Researcher: How does a binder grip a surface where aromatic and aliphatic side chains lie among charged groups that are costly to strip of water? That is the problem at this site on a DUF3016 domain-containing protein from Colwellia.

The target: MRLSKSVLFTALLSLLFISSANSHSTKQVDNWLEFCPNIQLCFDRPTSLKPTNVQMIDSLAGQLENEHLTLYYDLGLYSSTFTELTSAVKKPVVVNGHKGTILIVKNKMALTIPHVSDNMRFSMLIEFKGSLQREKGERIFNSIKFNL

The starting nanobody: EVQLVESGGGLVQPGGSLRLSCAASGFTLSKYYVSWVRQAPGKGLEWIGRINVEGEAGYNPSLKSLVTISRDNSKNTLYLQMNSLRAEDTATYYCARLSPDDVFAYLNLKKLEYWGQGTTVTVSS

Co-folded model of the target and the binder:
């Protein structure tokens, strides 16, 4: 029957076209996953943003990097307050129920939370290798969870 | 001109204590993260710890029980107190300032800048 054969042939051509379009759309570089260096700290990041080796210190600190940015974090008694970023635009924020400050200067976004718990503060710095990607940085900051 | 000058090294007996100084000039020490780093003969650099702008110190966990970092803002000077010294603590000790734009440089020794000349500590009987 012409209709059933024509529908099957059209469906095959449509599937080939859809497969070609899907092949283009499946070349996405970044998905997002949760990263938890331990049980106390989690945040979302692009999967291309991978942990790198750092000097061991007496806090929960680390570095992740990809071709677009470098991310640093420090959850500890003495994590950074970023006072040396004197030209930064500052914005108050609440992250995971804790008061903090976002600092933005040049190609950098930073977050400082001075009181995650008693004698525990959090800092994160995102350095973009190109132009500032504010939405990406804010997505990371807003995803931060503490389990202290 | 930015300068860091370490002093207070010398010969000390095992079990002894020593306080090293790092005098800063050309900048206000309390505005920067500053690290202590050491290099034993024939070894690589070993990070000891750093002090933040609020005067709070963080340490290498393997050295934390042996050392204390402090700062005297009126003298623009950083200190490293070392106790219960052992032969393996024989090294040249340096202070190093982080760039204002690289506040996490203490995580990567290669990113520290403005190094002092070092002061040598020898622990020997």

Modeller: The structures and binding effects here are inferred by computation, not observed. Numbering is sequential along each chain rather than by an antibody scheme. Initially, the binder's CDR3 sets F104 among target Y72, Y73, F82 and L125, while binder Y59 and L107 pair backbones with target D58 and Q55, respectively.

Researcher: What does L to N at position 98, in CDR3, do?

Modeller: It is predicted to improve binding, and this mutant becomes the baseline. Neither residue steadily touches the target, and binder R50 loses its salt bridge to target D74, so the contacts don't explain the gain.

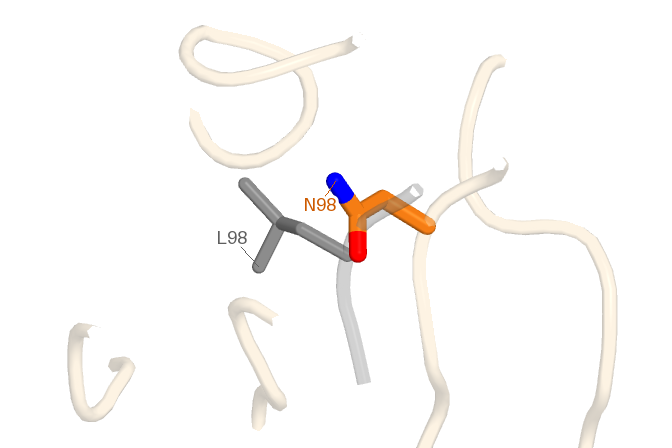
L to N at position 98, with the old side chain gray and the new orange; target residues, blue in close-ups, are too distant to appear. Throughout, dashed lines are the polar contacts of just the one model drawn; the text goes by what most predictions agree on, which may be fewer bonds.

Researcher: And R to T at position 50 with G to D at position 58, both in CDR2?

Modeller: That is a large predicted loss. Both original residues lightly brush the target around I57, and the mutant cannot be placed reliably. A new carboxylate near target D58 may be repelled, but neither mutation is isolated.

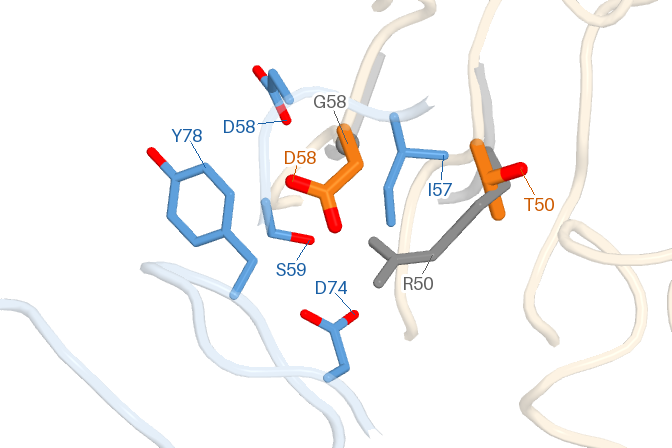
R to T at position 50 and G to D at position 58, with target I57, D58, D74 and Y78.

Researcher: What about Y to L at position 59 with F to Y at position 104?

Modeller: The mutant is predicted to bind worse. Binder L59 keeps the backbone bonds to target D58, and Y104 keeps the aromatic packing while adding hydrogen bonds to target S123. Those may not repay the cost of burying a hydroxyl, or the leucine may be responsible.

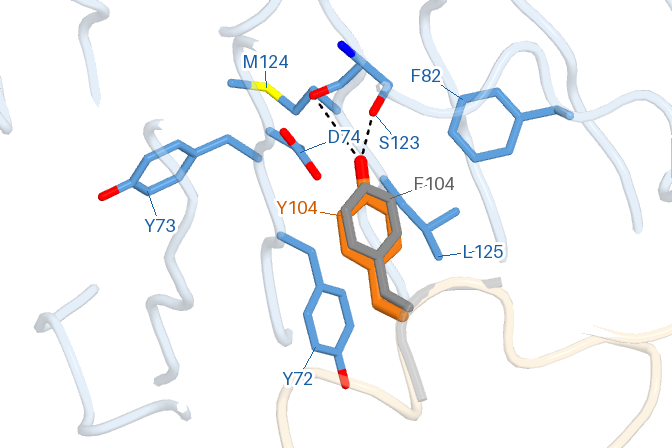
F to Y at position 104, with the old binder laid onto the new pose, among target Y72, F82, S123 and L125.

Researcher: Suppose V to L at position 53, in CDR2, accompanies L to G at position 107?

Modeller: Together they are computed to be strongly unfavorable. In the baseline, V53 rests against target E84 and L107 against target V54; the mutant has no dependable pose. Glycine removes a hydrophobic side chain and may loosen the backbone pairing with target Q55.

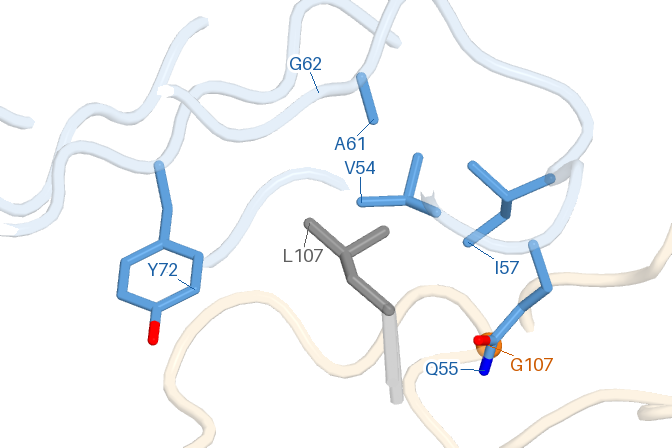
L to G at position 107, laid onto the earlier pose, near target V54, Q55 and I57.

Researcher: How about R to S at position 50 with F to H at position 104?

Modeller: They are predicted to destabilize the complex greatly. Serine loses arginine's glancing contacts. Histidine hydrogen-bonds to target S123 and still meets Y72 and F82, but gives up target Y73, D74 and L125. A smaller, polar ring probably suits this patch poorly, though other contacts shift too.

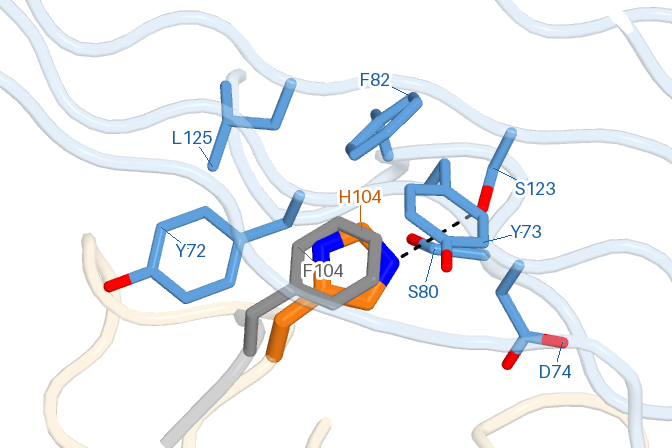
F to H at position 104, with target Y72, F82, S123 and L125.

Researcher: What follows from V to F at position 53 and D to Y at position 101?

Modeller: A predicted loss. Binder position 53 still lies against target E84, but position 101, in CDR3, loses its backbone hydrogen bond to target K108. Bonds to target S80 and T83 also disappear. Aspartate plausibly suits the nearby lysine better.

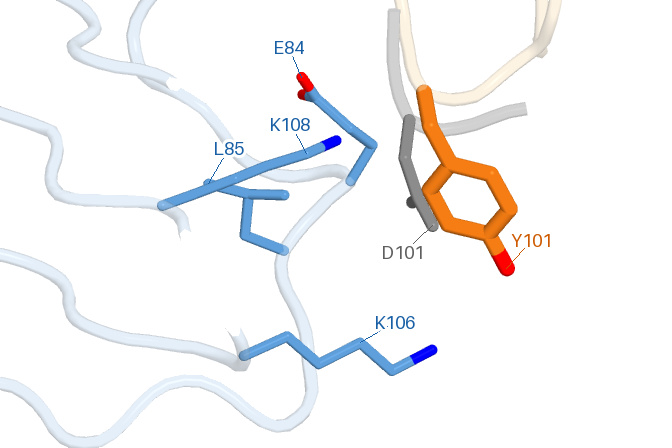
D to Y at position 101, with target E84, L85, K106 and K108.

Researcher: And Y to F at position 33, in CDR1, with A to G at position 57, in CDR2?

Modeller: This pair is predicted to impair binding. Phenylalanine lacks the hydroxyl that bonds to target S80, while glycine, like alanine, only grazes target Y78. Keeping a ring without its polar tip could be costly, as could a more flexible CDR2.

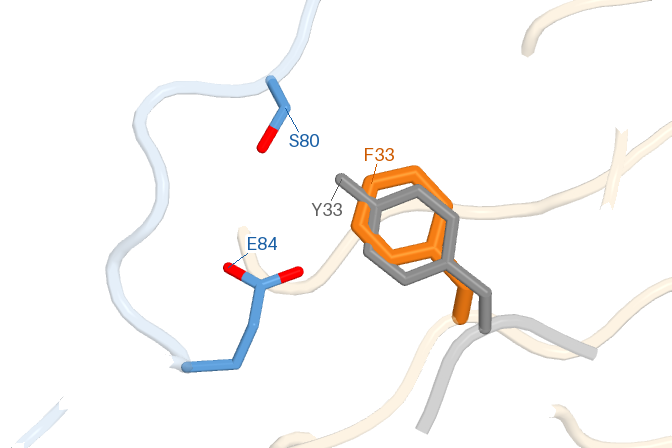
Y to F at position 33, with target S80 and E84.

Researcher: What does Y to I at position 59 do alone?

Modeller: It is computed to be unfavorable. The backbone hydrogen bonds to target D58 give way to a faint contact. Since leucine preserves them, isoleucine's branching close to the main chain may disturb their geometry.

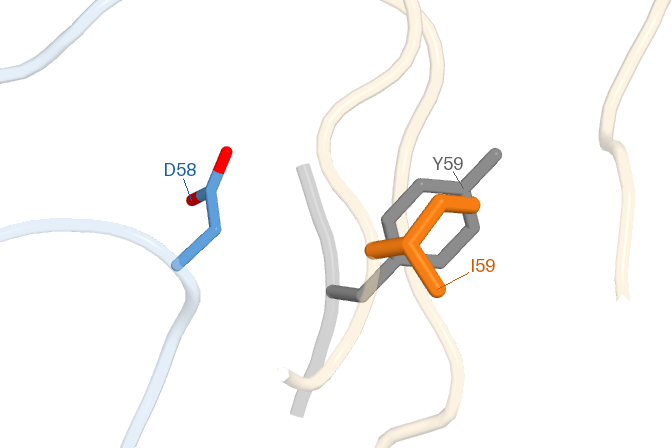
Y to I at position 59, beside target D58.

Researcher: In CDR3, what about A to R at position 105 with Y to N at position 106?

Modeller: The mutant is predicted to bind far worse, with no trustworthy placement. Binder A105 has no stable contact, but Y106 lies against target I57 and hydrogen-bonds to target D74. Asparagine is probably too short to do both, although the bulky arginine could also interfere.

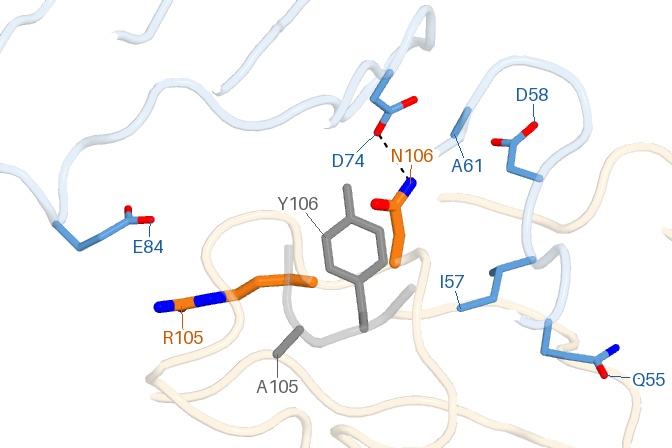
A to R at position 105 and Y to N at position 106, with target Q55, I57, D74 and E84.

Researcher: And E to F at position 54, in CDR2?

Modeller: That is predicted to destabilize the complex. Hydrogen bonds to target T81 and T83 become simple packing. Although binder R50 regains its salt bridge to target D74, the threonine hydroxyls seem to prefer a polar partner.

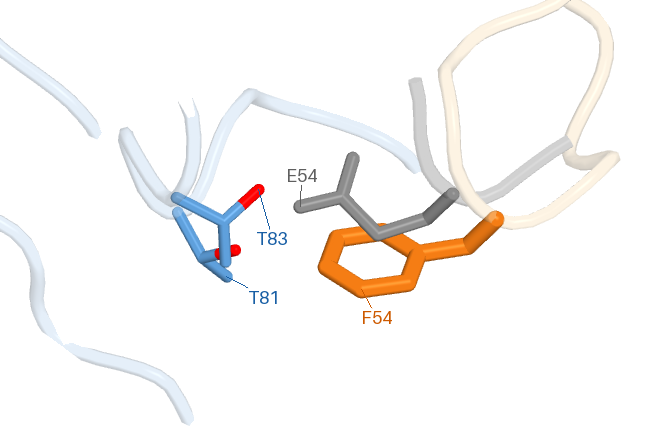
E to F at position 54, with target T81 and T83.

Researcher: How does G to K at position 58 fare with L to Q at position 107?

Modeller: The predicted loss is large, and the binding mode is unresolved. Lysine adds bulk where glycine skims target I57 and D58, while glutamine puts an amide where leucine meets the nonpolar target V54. Either could be responsible.

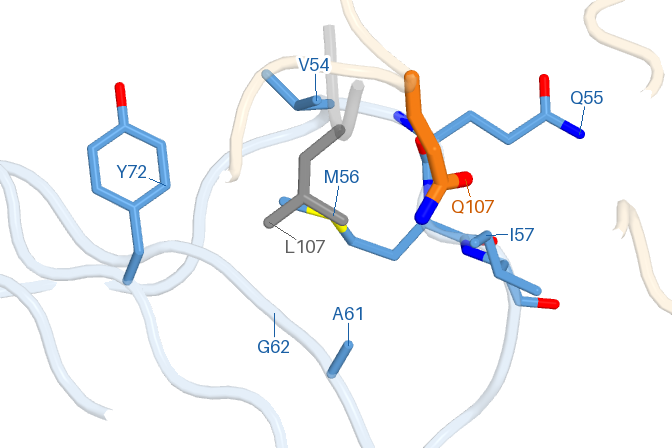
L to Q at position 107, with target V54, Q55, I57 and Y72.

Researcher: What about F to I at position 104 with Y to Q at position 106?

Modeller: They are predicted to impair binding severely. No credible pose remains from which to read new contacts. Both rings are gone, presumably taking with them the broad packing over target Y72, F82 and I57.

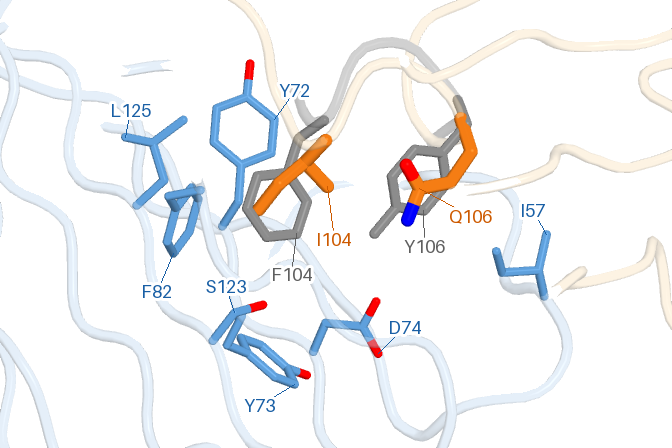
F to I at position 104 and Y to Q at position 106, with target I57, Y72, D74 and F82.

Researcher: And L to R at position 109, in CDR3?

Modeller: It is computed to be highly unfavorable. Arginine hydrogen-bonds to target Q55, which leucine hardly reaches, and binder L107 gains contact with target G62, but binder N108 loses its bond to target Q63. The long, charged side chain may shift the loop, though that scarcely explains so large an effect.

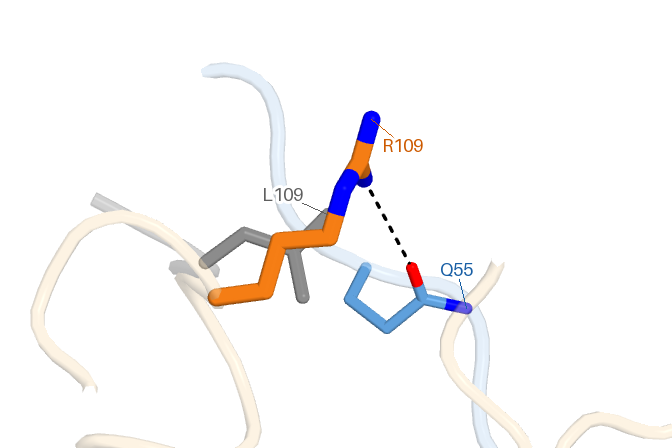
L to R at position 109, beside target Q55.

Researcher: What does L to I at position 29, in CDR1, do?

Modeller: Predicted binding is essentially unchanged, so the baseline stays, still carrying only the mutation at position 98. Neither of these similar hydrophobic residues makes a lasting contact with the target.

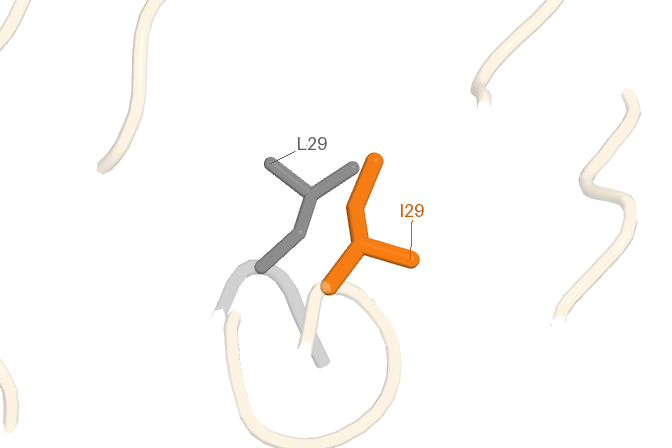
L to I at position 29, with no target residue near enough to draw.

Researcher: How about Y to D at position 33 with L to I at position 109?

Modeller: The pair is predicted to stabilize the complex, and both mutations join the baseline. Binder D33 gives up the bond to target S80 and sits near the like-charged target E84, while binder E54 loses its bond to target T83. In exchange, the I109 backbone bonds to target Q55, binder N52 bonds to the backbone of target Y78, and F104 reaches target S123. The loops may settle better overall.

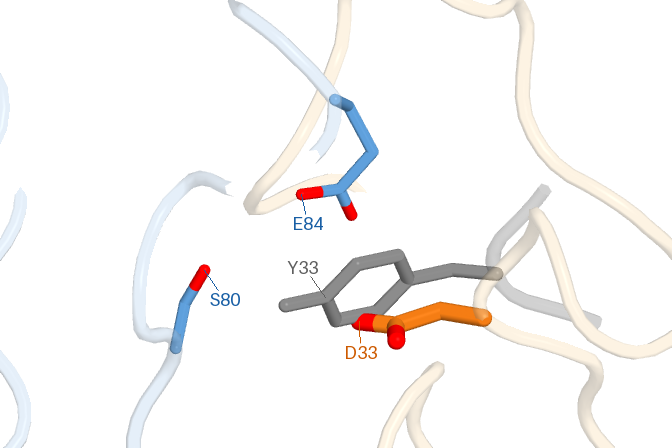
Y to D at position 33, with target S80 and E84.

Researcher: What happens with D to Y at position 33, keeping I109?

Modeller: The reversal is predicted to bind worse, so aspartate itself contributes. The bond to target S80 returns, but binder N52 loses its bond to target Y78 and F104 its contact with target S123. The smaller residue may let these neighbors seat better, outweighing the charge repulsion.

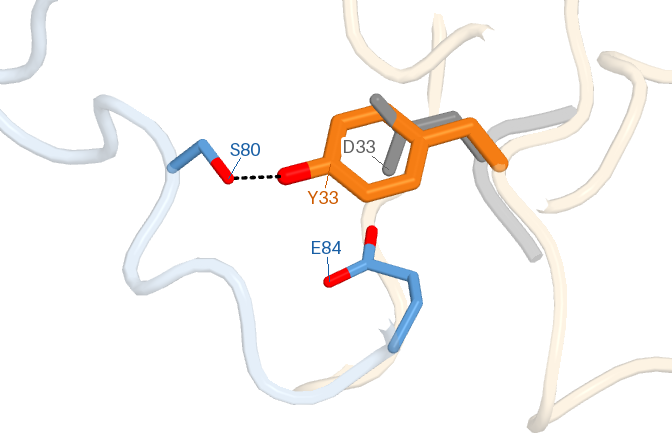
D to Y at position 33, with target S80 and E84.

Researcher: And D to Y at position 33 with N to D at position 108, in CDR3?

Modeller: That is a predicted loss. Tyrosine again bonds to target S80, but binder position 108 loses its bond to target Q63 and merely grazes target Q55. Binder P61 and F104 also shed some packing. Asparagine's ability to donate a hydrogen bond may matter, but the tyrosine is already unfavorable alone.

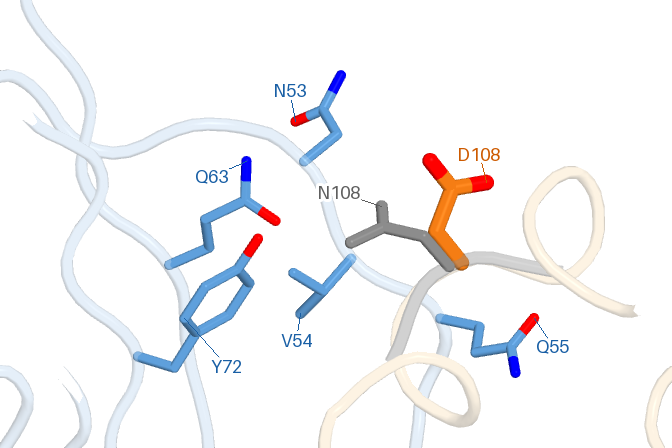
N to D at position 108, with target Q55, Q63 and Y72.

Researcher: Which design comes out best overall?

Modeller: The one with L to N at position 98, Y to D at position 33 and L to I at position 109. It is predicted to bind far better than the start, with moderate confidence in its modelled interface.

Its sequence: EVQLVESGGGLVQPGGSLRLSCAASGFTLSKYDVSWVRQAPGKGLEWIGRINVEGEAGYNPSLKSLVTISRDNSKNTLYLQMNSLRAEDTATYYCARNSPDDVFAYLNIKKLEYWGQGTTVTVSS

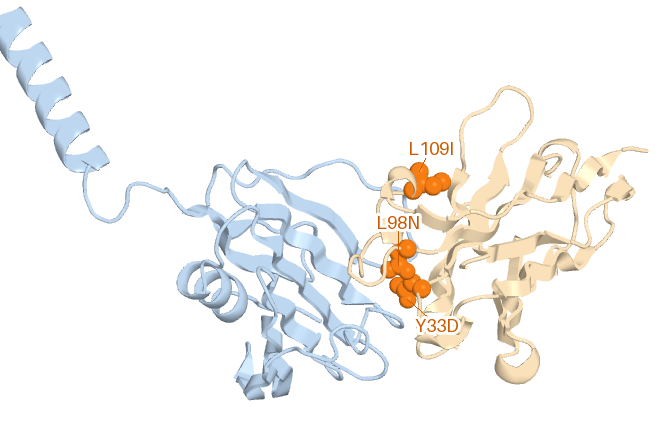
The whole final complex, with the target pale blue, the binder pale orange and side chains that differ from the start as orange spheres.

Researcher: So what does this target want from a binder?

Modeller: The predictions favor a hydrophobic CDR3 center: F104 on the target's Y72, F82 and L125 patch, Y106 spanning target I57 and D74, and L107 against target V54. Every mutant altering these is predicted to bind worse, though each carries a second mutation.

Around that center, they favor backbone pairing with target Q55 and D58, and polar partners such as binder E54 for target T81 and N108 for target Q63. Salt bridges from binder E56 to target R121 and K64 to target D58 also appear, untested by mutation. In the binder, aspartate is preferred over tyrosine at 33, and asparagine over leucine at 98, apparently for indirect reasons.

The predictions argue against isoleucine at binder position 59, phenylalanine at 54 and arginine at 109, and less certainly against replacing R50 or G58. They also caution against judging a mutation by one new hydrogen bond, since it can cost contacts elsewhere.